# Designing a minibinder against RaiA

The binder covers a highly charged face of RaiA, the ribosome-associated translation inhibitor, made of several strands with neighbouring loops and part of a helix.

Target: MDLVLKGRGVRITDQIRRTAEHKLGKLSRLDPKVTRLEVEVTKEPNPRIDGGHRVEVACTTPRRVFRAEAAGEDVATALDQVLKRLERQILSYRGKLRRRRQSHGLESLP

Starting design, a 90-residue helical minibinder: DLEEIYEEALDQADDQFEEYGDIDDDYLEEQIFRAFRKINRLMVEYREIRRKKDLSREEKKELYFLLSDIFYYLLKLERLLEIYRERKRQ

Backbone model:
């Protein structure tokens, strides 16, 4: 699995890198078919949100790309929300595939 | 298949852009231009692969992922522009 981490107006520190690796590593355990994680971190000065960091993640598997983004008071908080959204998408997709197989049996195979 | 890609993008976009309603005006404009530039880069990539006469299975899959990306960022741009227009009316 490849992890690509980019900053836009934010320096990617060792702390940010370790945090991303730790939190997003959970996605490889959830779905071993994840091949690539692209992470982009930006500083977002939102006057209504204390500390404006936004994180966007694209999670690539052989079948599709899952995408999520979130803002948070720091990078760790934004990553937690992104992770939650990606996990939901992955589990939802797996449920759709199971229902399609159960509903269509052998007739629905490509 | 375009319909399936669009529906997946809608599912991915669900509730993710609500927080943009609170962002700073200068940052809102930056996000609009950023989404637009991202879409343009994806379209260039799409056209470059599409130009090839005989596409491998992997290249066909890449076109599918690029369209998926394009739809996602189009939905993001649409939401950002909606917020922008609302703020200009205020």
């Amino acid at each position: 699995m490849d992890l690509v981490l980019k900053g836009r107006g934010v320096r990617i520190t060792d702390q940010i890198r370790r945090t991303a690796e730790h939190k997003l590593g959970k996605l490889s355990r959830l779905d071993p078919k994840v091949t690539r994680l692209e992470v982009e971190v930006t500083k977002e000065p939102n006057p209504r949100i204390d500390g404006g960091h936004r994180v966007e993640v694209a999670c690539t598997t052989p079948r599709r790309v899952f995408r999520a983004e979130a803002a948070g008071e720091d990078v760790a908080t934004a990553l937690d929300q992104v992770l939650k959204r990606l996990e939901r998408q992955i589990l939802s997709y797996r449920g759709k595939l199971r229902r399609r197989r159960q509903s269509h049996g052998l007739e629905s195979l490509p | 298949d375009l319909e399936e890609i669009y529906e997946e993008a809608l599912d991915q976009a669900d509730d993710q852009f609500e927080e943009y309603g609170d962002i700073d005006d200068d940052y809102l404009e930056e996000q609009i231009f950023r989404a637009f530039r991202k879409i343009n880069r994806l379209m260039v990539e799409y056209r470059e692969i599409r130009r090839k006469k005989d596409l491998s299975r992997e290249e066909k899959k890449e076109l599918y992922f690029l369209l998926s990306d394009i739809f996602y960022y189009l939905l993001k741009l649409e939401r950002l522009l909606e917020i922008y227009r609302e703020r200009k009316r205020q």

All structures and outcomes here are computed, from predicted models assessed at the interface, rather than measured. Each variant changes the incumbent, the best design so far, and is compared with it.

## Lysine 76 to arginine

Problem. Does lysine 76 to arginine, in helix 3, improve predicted binding?

Solution. No, it is a large regression. Binder Lys76 forms salt bridges with target Glu56 and Glu69, and with arginine no reliable pose emerges. Charge alone seems insufficient: lysine's compact tip may fit between these acids better.

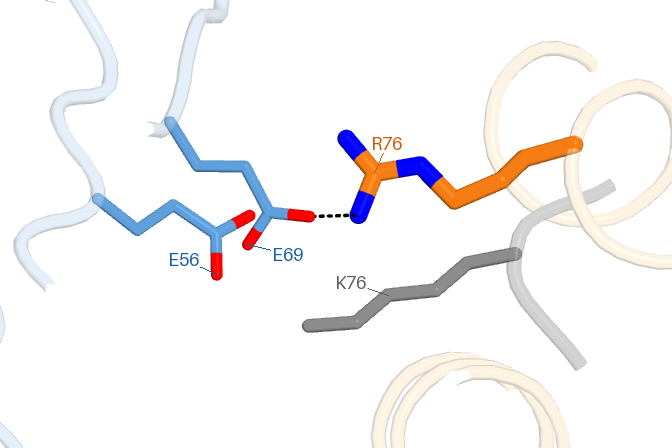
Lysine 76 to arginine by target Glu56 and Glu69, with the old side chain gray, the new orange and target residues blue. The close-ups each come from a single predicted structure, whose polar contacts are dashed; the text goes by what most predictions agree on, which may be fewer bonds.

## Tyrosine 20 to histidine

Problem. Does tyrosine 20 to histidine, in helix 1, damage the modelled interface?

Solution. Yes, binding likely suffers. Binder Tyr20 lies against target Arg54 and hydrogen-bonds to it and Glu69. Histidine may be too short to do the same, and the variant's placement becomes uncertain.

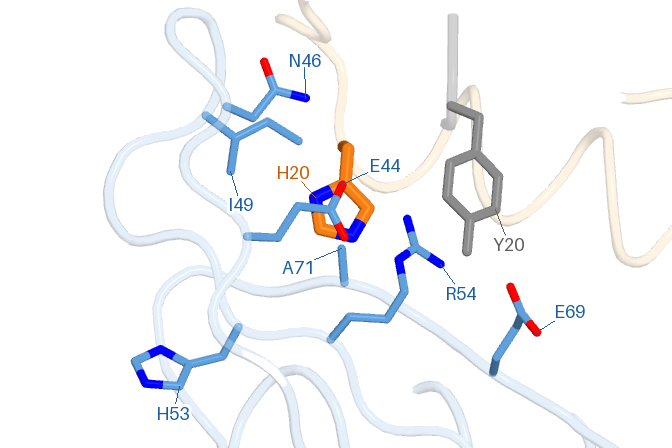
Tyrosine 20 to histidine, overlaid on the earlier pose, near target Arg54 and Glu69.

## Arginine 34 to glutamine

Problem. Is predicted binding gained or reduced with arginine 34 to glutamine, in helix 2?

Solution. Reduced. Binder Arg34 pairs with target Glu40 and Glu56, although it sits near the positive Arg8. Neutral glutamine yields no dependable pose, suggesting that the attraction outweighs the repulsion.

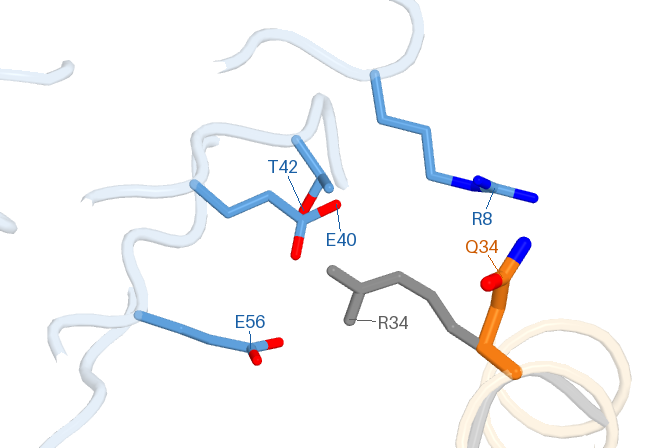
Arginine 34 to glutamine, overlaid on the earlier pose, near target Arg8, Glu40 and Glu56.

## Glutamate 30 to arginine, tyrosine 72 to arginine, tyrosine 73 to valine

Problem. Are these changes in helices 2 and 3 predicted to make the binder stickier?

Solution. No, likely far less sticky, with no convincing pose. Binder Glu30 has no lasting contact, but Tyr72 rests on target Arg67 and hydrogen-bonds to Glu69, while binder Tyr73 bonds to target Glu56. Losing the tyrosines could explain the result, though no change is isolated.

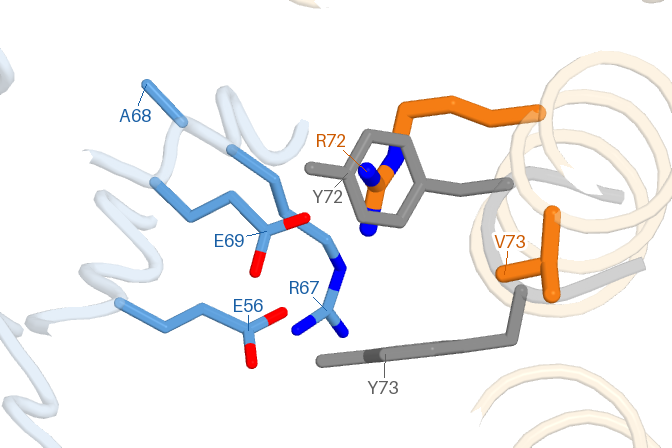
Tyrosine 72 to arginine and tyrosine 73 to valine, near target Glu56, Arg67 and Glu69.

## Glutamine 16 to asparagine

Problem. With glutamine 16 to asparagine, in helix 1, is the variant a stronger predicted binder?

Solution. Yes, stronger, and it becomes the incumbent. The shorter amide keeps the hydrogen bond to target Arg67's backbone and the packing on Ala68, but now rests against Glu69 instead of bonding to its backbone. It leaves target Arg85, which bonds to binder Asp15 through a backbone contact. Helix 1 may sit more comfortably, even though binder Glu19 and Tyr20 lose their bonds to target Arg54.

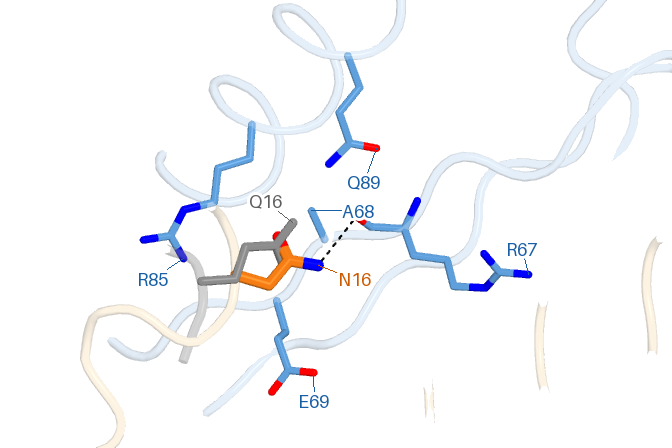
Glutamine 16 to asparagine, near target Arg67, Ala68, Glu69 and Arg85.

## Phenylalanine 65 to leucine

Problem. Is phenylalanine 65 to leucine, in helix 3, a predicted gain, loss or neutral change?

Solution. A loss. Binder Phe65 covers target Arg63, Arg64 and Val65, whereas leucine reaches only the arginines. The broader ring probably buries this patch better.

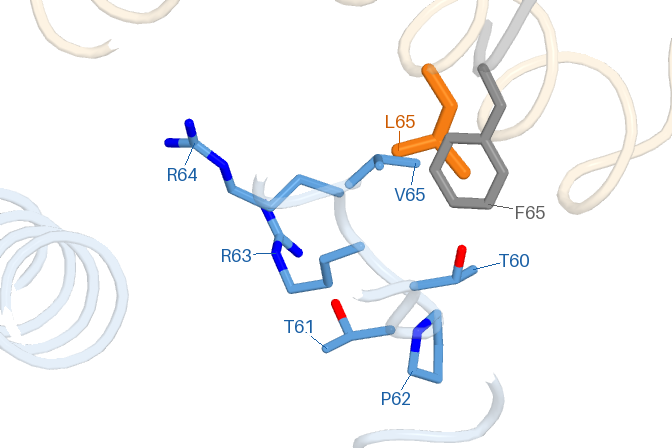
Phenylalanine 65 to leucine, beside target Arg63, Arg64 and Val65.

## Arginine 37 to glutamine

Problem. Does arginine 37 to glutamine, in helix 2, improve predicted binding?

Solution. No, it is about the same, so the incumbent stays. Neither side chain touches the target consistently. Binder Arg34 loses its salt bridge to target Glu56, at no evident cost.

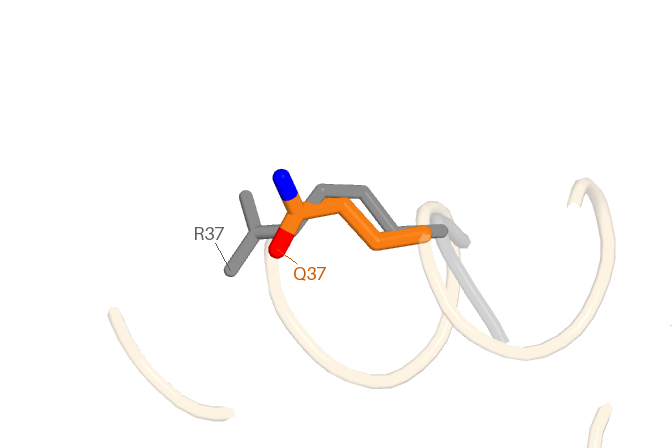
Arginine 37 to glutamine, with no target residue close enough to draw.

## Glutamine 12 to leucine, tyrosine 27 to arginine, lysine 76 to asparagine

Problem. Do these changes, one in each helix, damage the modelled interface?

Solution. Yes, binding likely suffers badly, and no trustworthy pose remains. Leucine cannot make binder Gln12's hydrogen bonds to target Arg67 and the Val65 backbone. Binder Tyr27's ring leaves target Glu44 and Pro45, and asparagine lacks the charge binder Lys76 offers target Glu56 and Glu69. Any of these could contribute.

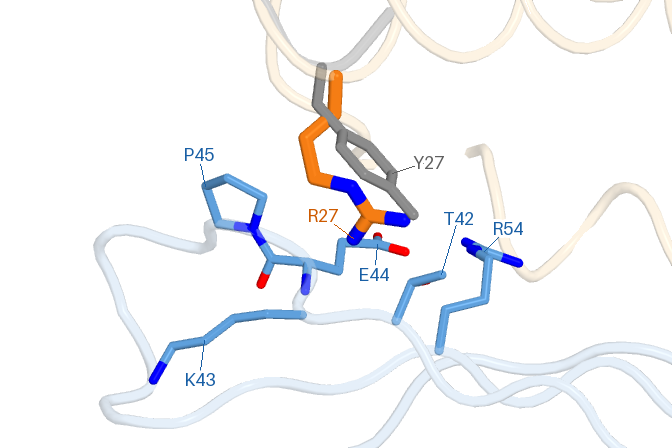
Tyrosine 27 to arginine, overlaid on the earlier pose, near target Glu44 and Pro45.

## Aspartate 24 to serine, tyrosine 27 to serine, aspartate 69 to alanine

Problem. Is predicted binding gained or reduced with these changes, in a loop and helices 2 and 3?

Solution. Gained, and all three are carried forward. Binder Asp24 only grazes target Pro45, whereas Ser24 nestles against target Asn46 and Ile49 and hydrogen-bonds to Asp50. Binder Ser27 still touches target Pro45 and now bonds to Glu44. Binder Ala69 gives up a salt bridge with target Arg67. Small, neutral hydroxyl groups plausibly suit the acidic target loop, but this variant cannot apportion credit.

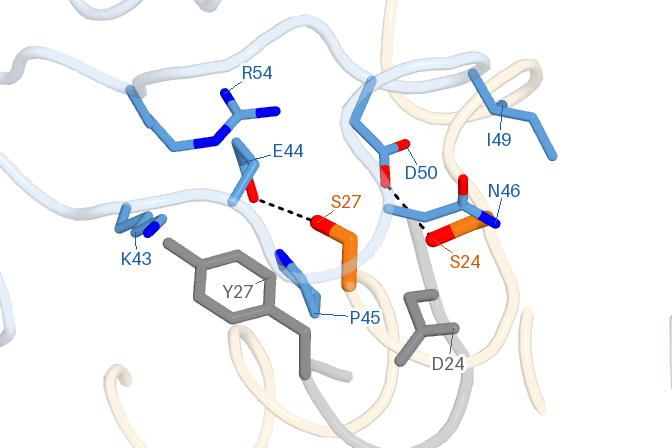
Tyrosine 27 to serine and aspartate 24 to serine, near target Glu44, Pro45, Asn46, Ile49 and Asp50.

## Serine 68 to asparagine

Problem. Is serine 68 to asparagine, in helix 3, predicted to make the binder stickier?

Solution. Yes, likely much stickier, and this is the new incumbent. By now binder Ser68 has no stable contact, while the longer asparagine hydrogen-bonds to target Arg67. Binder Gln12 also regains its hold on that arginine. Securing Arg67 from two helices seems to outweigh losing salt bridges to target Arg88 and Arg100.

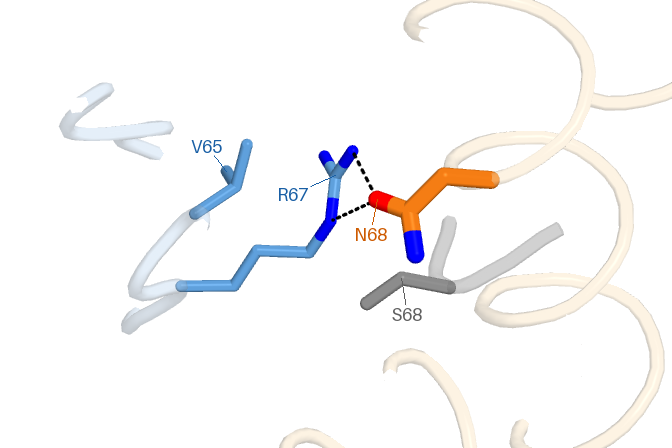
Serine 68 to asparagine, beside target Val65 and Arg67.

## Leucine 42 to alanine

Problem. With leucine 42 to alanine, in helix 2, is the variant a stronger predicted binder?

Solution. No, it is weaker. Neither residue keeps contact with the target, so the effect is presumably indirect, perhaps through the binder's own packing. Among several rearrangements, binder Gln12 loses its hydrogen bond to target Arg67.

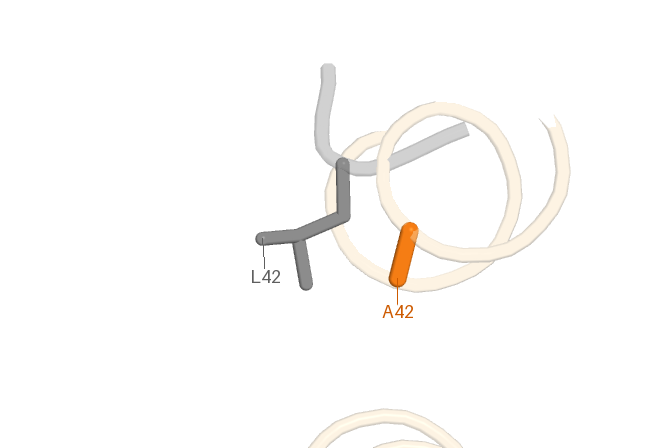
Leucine 42 to alanine, with no target residue near enough to show.

## Glutamine 12 to asparagine

Problem. Is glutamine 12 to asparagine, in helix 1, a predicted gain, loss or neutral change?

Solution. A loss. Binder Asn12 keeps the bond to target Val65's backbone and adds contacts with Arg64 and Phe66, but bonds to Arg67's backbone instead of its side chain. Binder Arg41 also parts from target Glu40. Glutamine's reach may matter more than the added contacts.

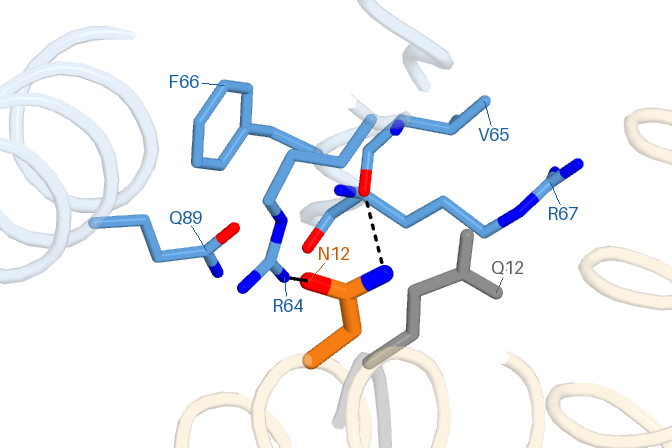
Glutamine 12 to asparagine, near target Arg64, Val65, Phe66 and Arg67.

## Glutamate 30 to aspartate

Problem. Does glutamate 30 to aspartate, in helix 2, improve predicted binding?

Solution. No, it is neither better nor worse, and glutamate stays. The binder's acid trades packing on target Glu44 for Ile49, yet remains near Glu44's negative charge, so little seems to change.

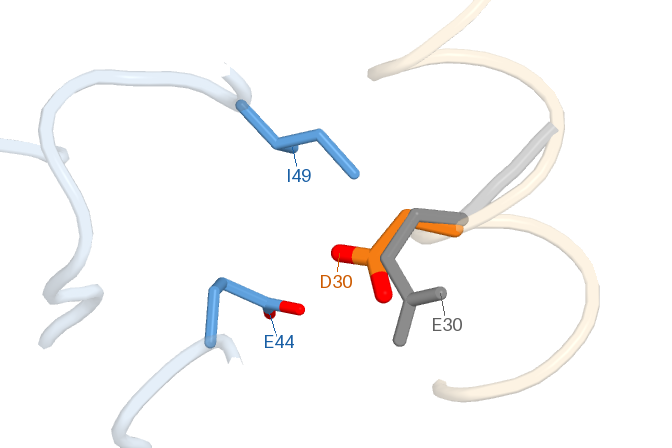
Glutamate 30 to aspartate, beside target Glu44 and Ile49.

## Serine 27 to tyrosine

Problem. Does serine 27 to tyrosine, in helix 2, damage the modelled interface?

Solution. Yes, binding likely suffers greatly. Binder Ser27 now hydrogen-bonds to target Asp50. The restored tyrosine engages target Glu44 and Pro45 instead, the pose shifts, and the bonds from binder Gln12 to target Arg67 and binder Lys38 to target Glu40 disappear. The ring that earlier designs accommodate appears too bulky for the incumbent's pose.

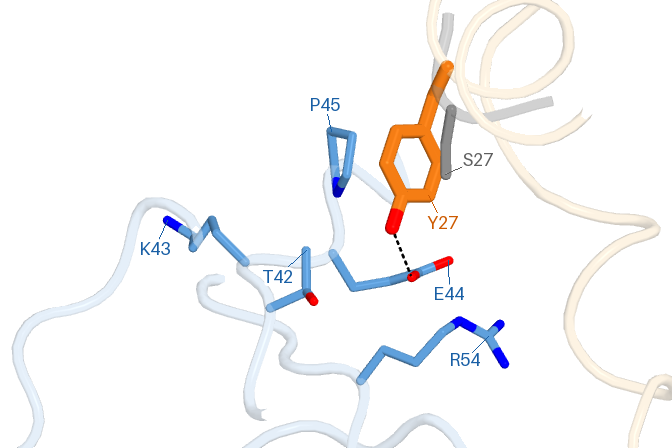
Serine 27 to tyrosine, with the old binder overlaid on the new pose, near target Glu44 and Pro45.

## Aspartate 15 to glutamine

Problem. Is predicted binding gained or reduced with aspartate 15 to glutamine, in helix 1?

Solution. Sharply reduced. Binder Asp15 forms a salt bridge with target Arg64 and touches Gln89. Glutamine adds a hydrogen bond to Gln89 but loses the bridge, apparently a poor trade on this arginine-rich patch.

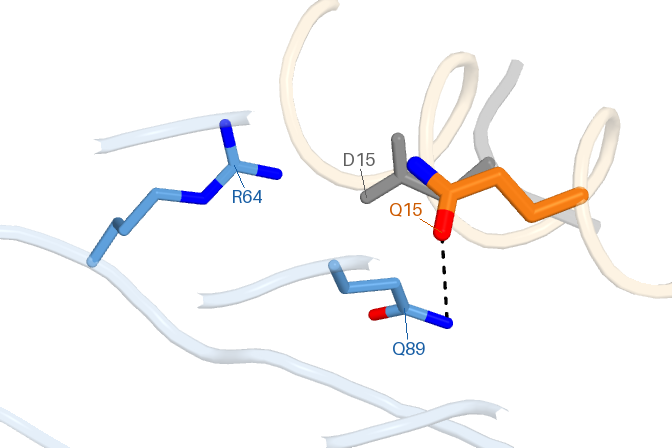
Aspartate 15 to glutamine, near target Arg64 and Gln89.

## Glutamate 62 to tyrosine

Problem. Is glutamate 62 to tyrosine, in helix 3, predicted to make the binder stickier?

Solution. No, likely less sticky. Binder Glu62 pairs with target Arg36, while tyrosine finds no lasting partner. A new bridge from binder Asp15 to target Arg88 does not seem to compensate.

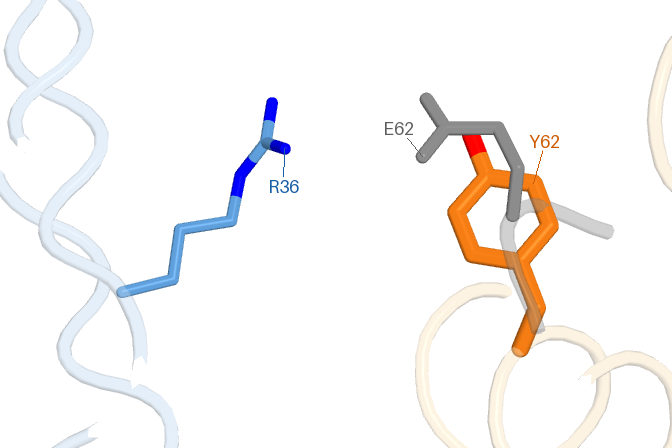
Glutamate 62 to tyrosine, beside target Arg36.

## Glutamate 8 to arginine

Problem. With glutamate 8 to arginine, in helix 1, is the variant a stronger predicted binder?

Solution. No, it is weaker. Binder Glu8 lies against target Arg64 and hydrogen-bonds to Val65's backbone. Arginine keeps neither contact, probably because Arg64 repels it and it cannot accept that bond.

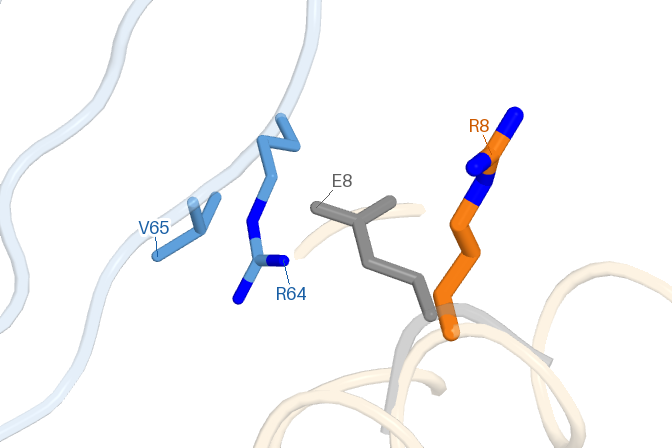
Glutamate 8 to arginine, near target Arg64 and Val65.

## The resulting design

The best design carries glutamine 16 to asparagine, aspartate 24 to serine, tyrosine 27 to serine, serine 68 to asparagine and aspartate 69 to alanine. Its predicted binding is far better than the starting design's, and its interface is modelled with confidence.

Final sequence: DLEEIYEEALDQADDNFEEYGDISDDSLEEQIFRAFRKINRLMVEYREIRRKKDLSREEKKELYFLLNAIFYYLLKLERLLEIYRERKRQ

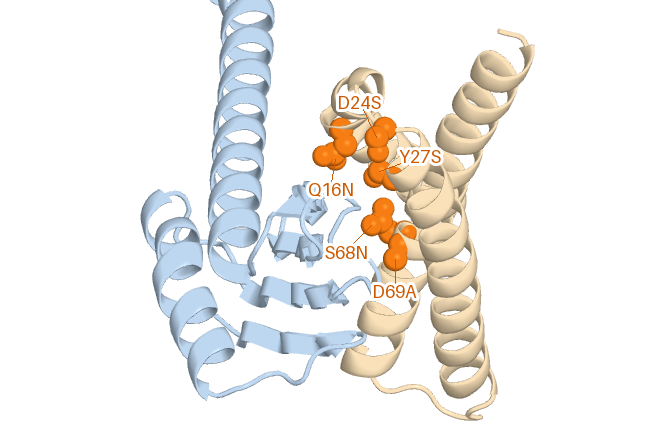
The whole final complex, with the target pale blue, the binder pale orange and side chains that differ from the start as orange spheres.

## What this target wants

The predictions favor amides of suitable length around target Arg67: binder Gln12 and Asn68 for its side chain, and Asn16 for its backbone. They also favor matched charges, with binder Glu8 and Asp15 by target Arg64, binder Glu62 by target Arg36, and binder Arg34 and Lys76 facing the target's glutamates.

Binder Phe65 does better than leucine over target Val65, and a small serine at binder position 27 suits the loop around target Asp50. Binder Tyr72 and Tyr73 contact target Arg67 and Glu56, though neither is tested alone.

The models argue against neutralizing or reversing those charges, putting arginine at binder position 76, restoring tyrosine at 27, or shrinking Tyr20 or Leu42, even though these last two lack steady target contacts in the final design.